# Editing a minibinder against a Campylobacter ASCH domain

A surface that mixes greasy side chains, acidic groups and exposed loop backbone poses a chemical problem: a binder must cover the nonpolar parts without stranding polar groups that would otherwise bond to water. The site studied here, on an ASCH domain-containing protein from Campylobacter, was such a surface. The structures were all predictions, and every verdict on binding was inferred from them without measurement.

Target: MNLEEKIKILTAYEEGKTIETYYRSEGKWCKINQDVWDFEDGTYRVKSDRDTKFKVGDTLVFKDSEEGLCPMTYTITDIDETNYKFEYTSPTAIEEVDKDFINERDVLWYFEIYDYISKEYSMYPKRITRAELEKEYASKHDTFRWKPIYALGFKLKEN

Starting binder: GRVVTILDVERLIKRYAPEIVDEESARETFRKMKEELEEELERVEDKDSRDLLERALRNLDEKEPVIVEYYRALARAAQ

A model of the two together, with the target as the first chain:
């Protein structure tokens, strides 16, 4: 591994991310359990660099719950070779989740806005994605907070 | 044993969703969904599956009054 690659791996490790090493005898990636590194002969990757649609910390909704009131949300806590893991649920196959679920950041919600200065709640006047709302409030994020109004459901963006 | 996943729960809710078209059908449909989840809970021993089923039941209890009130408001607006 070159220096840049080593820095990326060590940085991710210090951030608390799971690091994997490749075992040639097994033909697979395995989680490291120790702080011992062999960058001369070892090959390493960040577990989150896997070819999955979602990552740990993502909160998902079921696509077919569009406009369904009070949708359930599911937050990924871990990813193994075949499954996403969620809080308080059984592990679920990656390929099925990637097909049928979407990140809540990418759907259109109504949002409740709280202003820390005025101490007042308001409703953002139209459906918007979390990602777009965060961009609109980027310069003022320390004085406001927002959360989806789950009771009103979501809409999917076109295409 | 048998495992219940988030897919199983979401597919159940999706199957029932078209039946909800007014206040009366909403109440009946929530009753049916809860009965089906309770029947699954009687048959499943896996701890994570049981936790998911119980969470789904609590979520339905929380959703029902919101959805009933939504359809009441729609009915008032239509008169």

The 79-residue binder met the target mainly through its first and third helices. Each variant was compared with the template, the best design up to that point.

## R55H/V66Y

In helix 3, binder Arg55 lay against target Met72 and hydrogen-bonded to the Thr73 backbone, while binder Val66 grazed target Cys70 and Ala151. Computed binding went down. His55 touched target Met72 and Tyr88, and Tyr66 met Cys70, but the backbone bond disappeared, perhaps because histidine lacks arginine's reach.

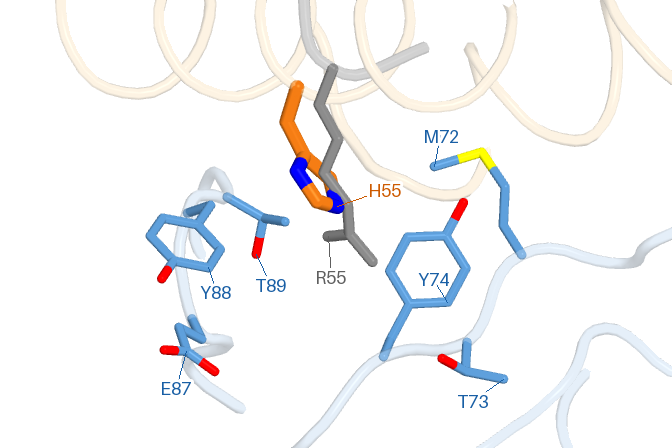
R55H, with the old side chain in gray, the new one in orange, and target residues including Met72, Thr73 and Tyr88 in blue. Only one of the repeated predictions is pictured each time, with dashes for its possible hydrogen bonds; the discussion ignores those that don't recur across predictions.

## E10I/R11Y/V66M

In helix 1, binder Glu10 hydrogen-bonded to target Ser65 and Tyr74, and Arg11 formed salt bridges with target Glu96 and Asp100. Binder Val66 was peripheral. The variant was far less likely to bind, by the model. It could not be placed reliably, so the loss of those polar bonds is only a possible explanation.

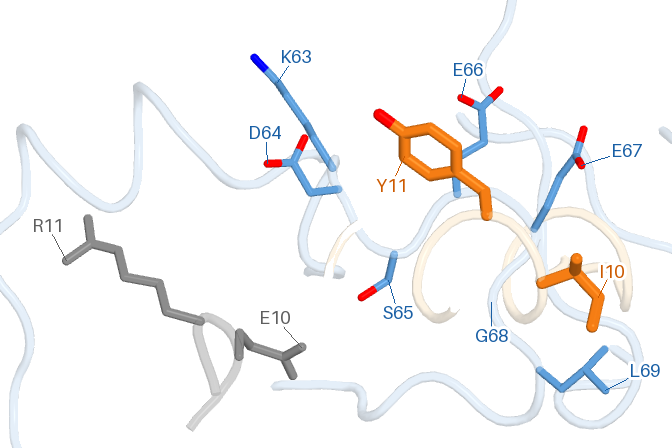
E10I/R11Y, laid onto the template's pose, with target residues Lys63 through Leu69.

## E10S/K63S

Besides its hydrogen bonds, binder Glu10 touched target Phe62, Tyr74 and Phe101. Binder Lys63, in helix 3, bonded to the target's Cys70 backbone. This pair was expected to help and became the template. Ser10 still touched Phe62, Ser63 met target Cys70 and Ala151, and binder Phe30 and Val66 gained contacts. Shorter side chains may have let the surfaces settle together, though neither edit was tested alone.

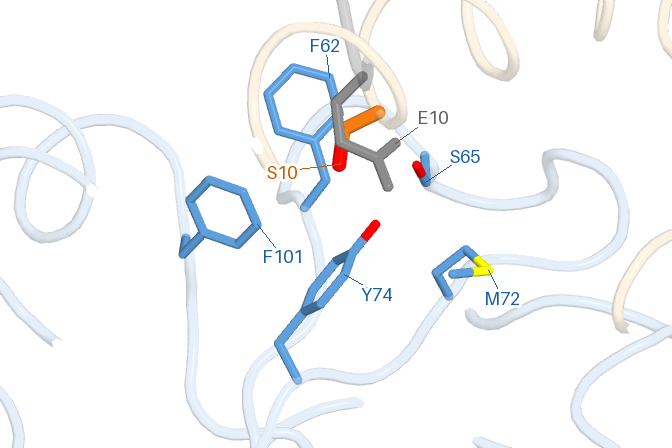
E10S beside target Phe62, Ser65, Tyr74 and Phe101.

## I6P/S10E/N59H

Binder Ile6, in helix 1, nestled among target Tyr74, Phe86, Thr89, Thr92 and Phe101, and Ser10 touched Phe62. In helix 3, binder Asn59 met target Met72 and bonded to the Cys70 backbone. The variant ranked lower. Glu10 and His59 added hydrogen bonds, but Pro6 kept only Tyr74 and Thr89. Poorer filling of the hydrophobic patch may have outweighed the gains.

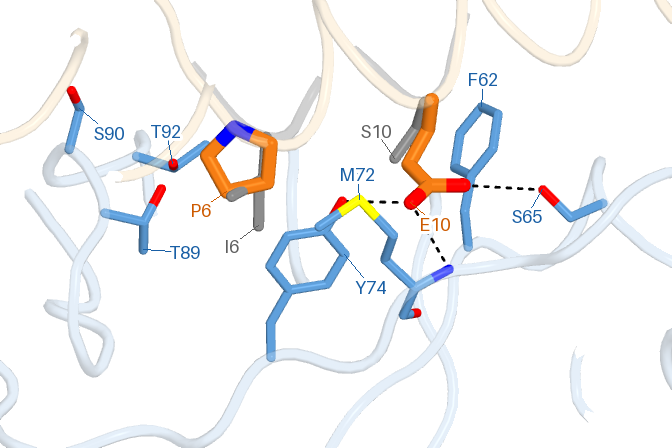
I6P/S10E near target Phe62, Ser65, Tyr74 and Thr89.

## L52M/R55S

Binder Leu52, in helix 3, rested on target Thr89 and shared a main-chain hydrogen bond with Tyr88, while Arg55 held target Met72 and Thr73. Computed binding fell sharply. Met52 preserved leucine's contacts and added target Tyr74, whereas Ser55 only brushed Met72 and Tyr88. The loss of arginine's long chain and backbone bond was the likelier cause.

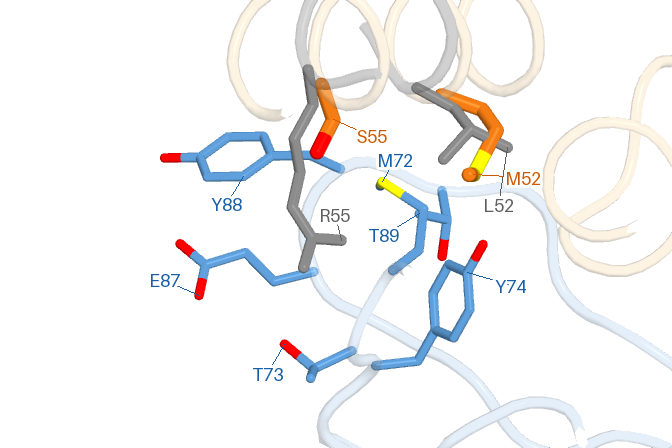
L52M/R55S with target Met72, Thr73, Tyr88 and Thr89.

## A17S/N59H

Binder Ala17, in helix 1, skimmed target Gly68 and Leu69, and Asn59 bonded to the target's Cys70 backbone. The variant was predicted to bind more tightly, and both edits were kept. Ser17 bonded to the backbone of target Leu69, and His59 to that of Cys70 and Pro71. Satisfying exposed loop backbone plausibly helped, although His59 had not sufficed alongside Pro6 and Glu10.

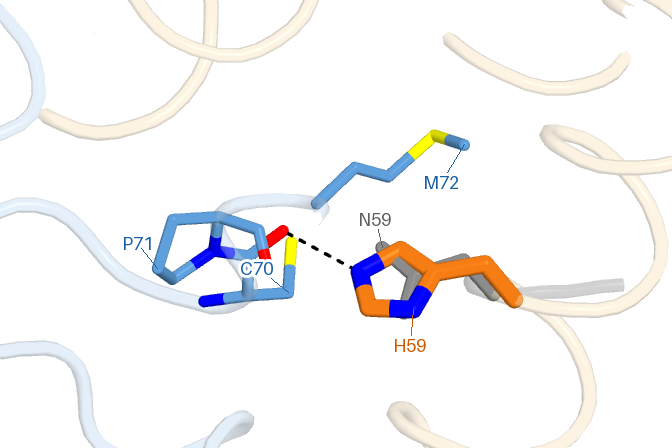
N59H against target Cys70, Pro71 and Met72.

## I6V/S10N

Binder Ile6 filled the hydrophobic patch, while Ser10 touched target Phe62 and now hydrogen-bonded to Tyr74. These modest edits were expected to hurt badly. Asn10 retained serine's contacts, but Val6, one carbon shorter than isoleucine, lost target Phe86 and Thr92. Binder Arg11 also lost its bridge to target Asp100. An underfilled patch may have loosened helix 1.

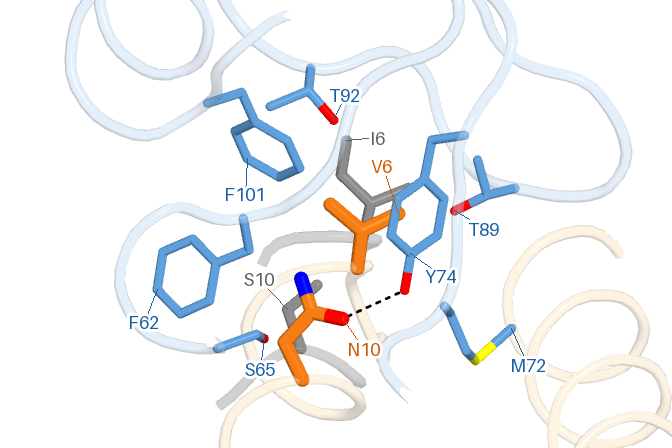
I6V/S10N with target Phe62, Tyr74, Thr92 and Phe101.

## I6Y/S17F/L60K

Binder Ile6 sat against the target's aromatic rings, Ser17 bonded to the backbone of target Leu69, and Leu60, in helix 3, grazed target Cys70. The variant ranked far lower. No trustworthy arrangement emerged, so crowding by the two new rings remained a guess.

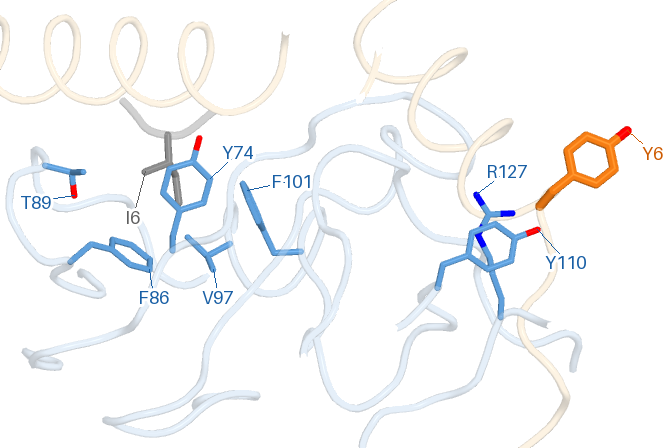
I6Y, laid onto the template's pose, near target Tyr74, Phe86 and Phe101.

## F30S/L60G

Binder Phe30, in helix 2, leaned on target Cys70, which Leu60 touched only lightly. By the model, binding became much less likely, and the complex was too uncertain to interpret. Removing two large nonpolar side chains and putting glycine in a helix may have destabilized the binder itself.

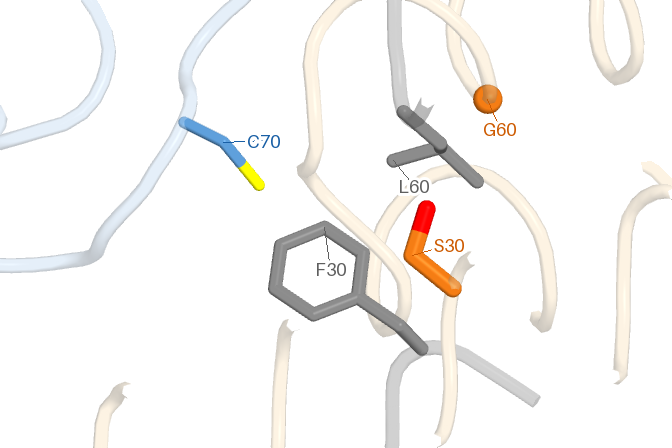
F30S/L60G, laid onto the template's pose, beside target Cys70.

## F30Y/Y70F

Binder Phe30 contacted target Cys70, and binder Tyr70, in helix 3, contacted target Leu152. Computed binding was essentially unchanged, and the template stayed. Tyr30 merely grazed target Leu69, while Phe70 kept the Leu152 contact, suggesting that the ring there mattered more than its hydroxyl.

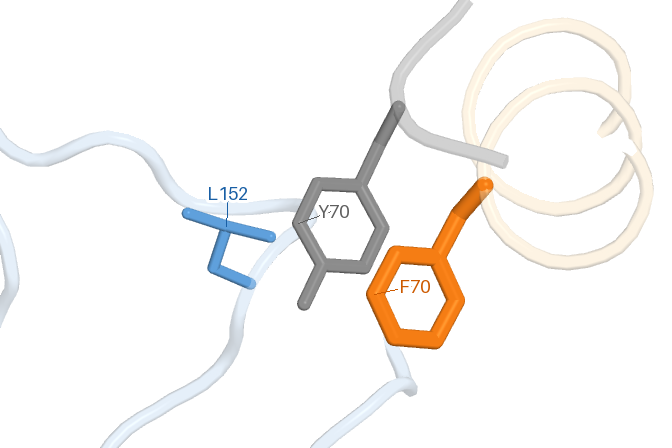
Y70F beside target Leu152.

## P18A/E40M/D48N

Binder Pro18 and Glu40, in helices 1 and 2, had no lasting contact with the target. Asp48, in helix 3, touched target Thr89 and Ser90. The variant ranked higher and became the template. Asn48 touched the same residues, and Ala18 and Met40 made no lasting contact either, so the interface did not explain the gain. Replacing a helical proline or shedding negative charge near an acidic target may have contributed.

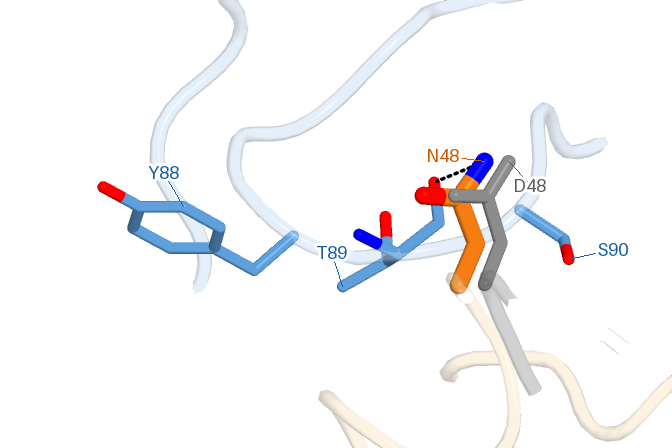
D48N near target Tyr88, Thr89 and Ser90.

## S17F/R55L

Binder Ser17 now lay against target Gly68 and Leu69, and Arg55 still bonded to the target's Thr73 backbone. Weaker binding was predicted. Phe17 touched target Ser65 and Gly68 but left Leu69, and Leu55 kept only Met72. Neither side chain could hydrogen-bond, which probably suited this loop poorly.

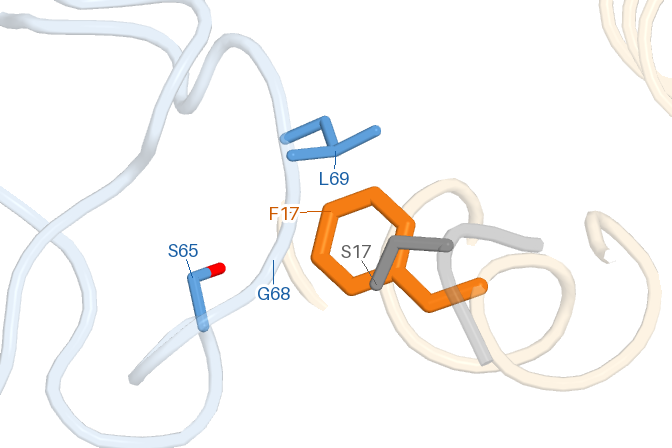
S17F with target Ser65, Gly68 and Leu69.

## R11F/L52F

Binder Arg11 touched target Phe62 and paired with Asp100, while Leu52 met target Tyr88 and Thr89. The edits were expected to hurt. Phe11 kept Phe62 but could form no salt bridge. Phe52 added target Tyr74, yet binder Asp46 and Asn48 lost their hold on target Ser90, perhaps nudged away by the larger ring.

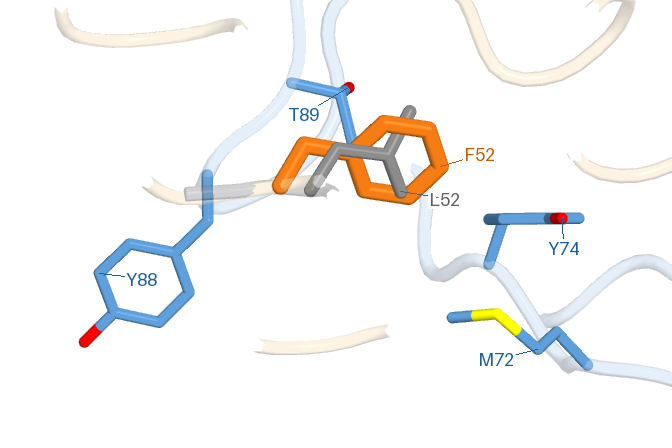
L52F near target Tyr74, Tyr88 and Thr89.

## L7F/I67Y

Binder Leu7, in helix 1, touched target Thr92, Glu96 and Phe101. Ile67, in helix 3, touched target Leu69 and Ala151. Computed binding went down. Phe7 reached more of the target, and Tyr67 bonded to the backbone of target Cys70 and Ala151. However, binder Ile6 lost target Thr92 and the Arg11 salt bridge broke, so the added bulk may have displaced useful contacts.

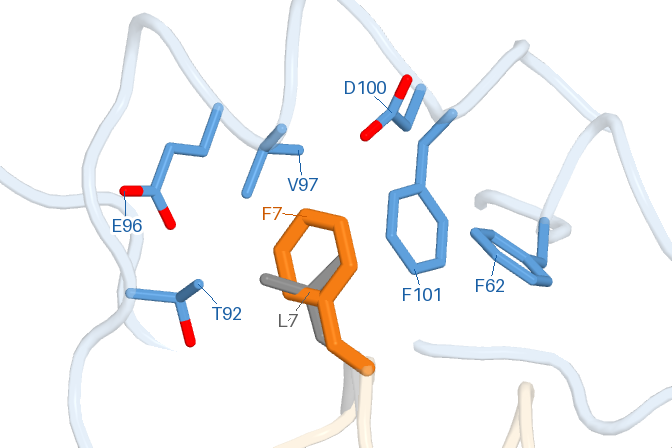
L7F among target Phe62, Thr92, Glu96, Asp100 and Phe101.

## L7D/Y71H

Binder Leu7 lay where the target's hydrophobic patch met its acidic edge, and Tyr71, in helix 3, brushed target Leu69. The variant was predicted to bind far more weakly. Asp7 placed a negative charge near target Glu96 and Asp100, making repulsion the likely cause. His71 made no persistent contact.

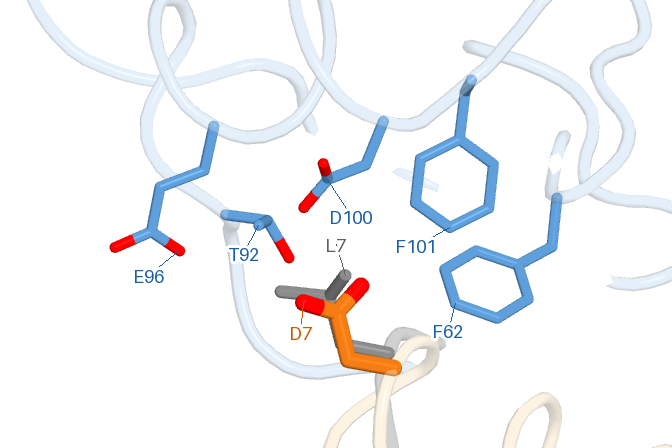
L7D near target Glu96, Asp100 and Phe101.

## K14A/I67V

Binder Lys14, in helix 1, rested on target Phe62, without its original salt bridge to Asp64. Binder Ile67 touched target Leu69 and Ala151. The model found this variant more likely to bind, and it became the template. Both smaller residues kept those contacts, and binder Ser17 bonded to the target's Leu69 backbone, as it had earlier. Trimming spare bulk may have eased the fit.

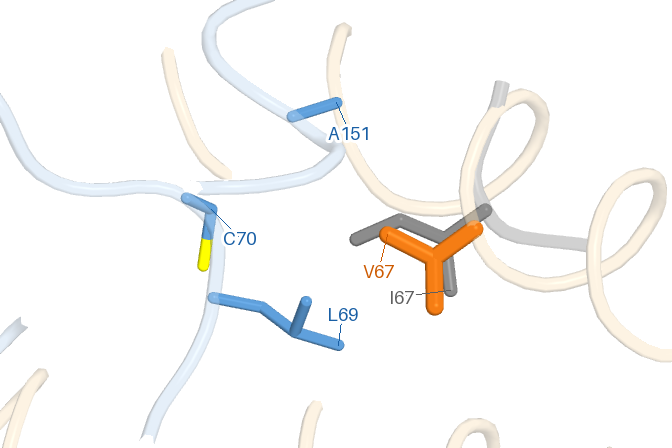
I67V beside target Leu69, Cys70 and Ala151.

## I6Y/Y70F

Binder Ile6 still occupied the hydrophobic patch, and Tyr70 lay against target Leu152. The variant ranked lower. Phe70 kept its contact, and Tyr6 added hydrogen bonds to target Tyr74 and Thr92, but binder Leu7, Arg11 and Ala14 each lost an interaction. Since Y70F had appeared in a neutral variant, the bulkier Tyr6 was the stronger suspect.

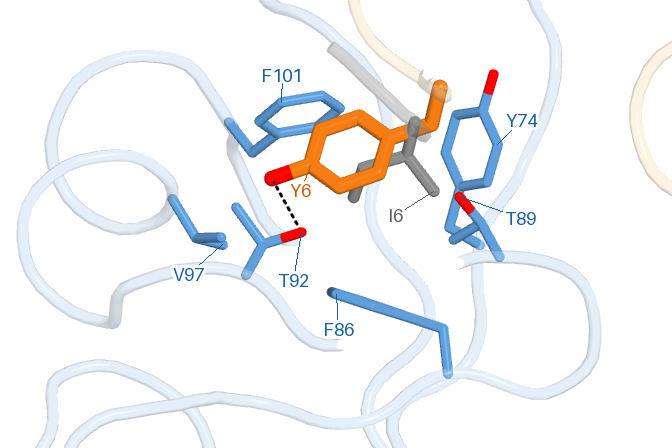
I6Y among target Tyr74, Phe86, Thr92 and Phe101.

## What the predictions favor

The best design carried E10S/K63S, A17S/N59H, P18A/E40M/D48N and K14A/I67V. It ranked far higher than the start, and its interface was predicted with confidence.

Final binder: GRVVTILDVSRLIARYSAEIVDEESARETFRKMKEELEEMLERVEDKNSRDLLERALRHLDESEPVVVEYYRALARAAQ

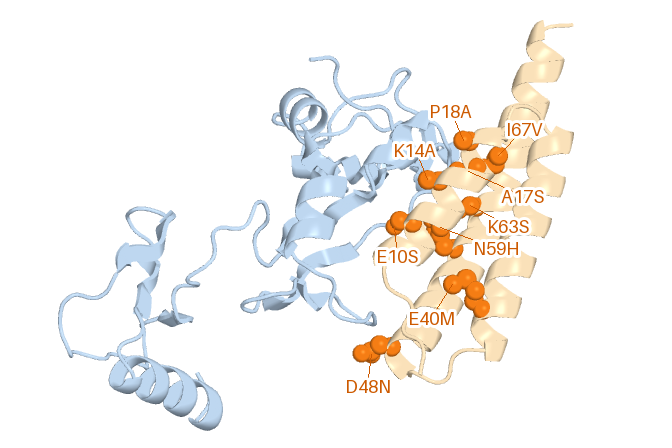
The final complex, with the target in pale blue, the binder in pale orange and side chains that differ from the start as orange spheres.

The predictions favor medium-sized aliphatic side chains over the target's patch around Tyr74, Phe86 and Phe101, supplied by binder Ile6 and Leu7. Beside them, they favor Arg11 to pair with target Asp100, and small residues at binder positions 10 and 14 facing Phe62.

Along the target loop from Leu69 to Thr73, they favor side chains that can bond to backbone: binder Ser17, His59 and the long Arg55. Binder Leu52 covers target Thr89, and Phe30 covers Cys70. Near target Ala151 and Leu152, the preferred design has compact Ser63, Val66 and Val67, with a ring at position 70.

Because edits came in groups, these assignments remain inferences. The predictions argue against shrinking or enlarging binder Ile6, placing an acid at position 7, replacing either interface arginine, stripping the nonpolar side chains from positions 30 and 60, and adding rings that gain contacts at their neighbors' expense.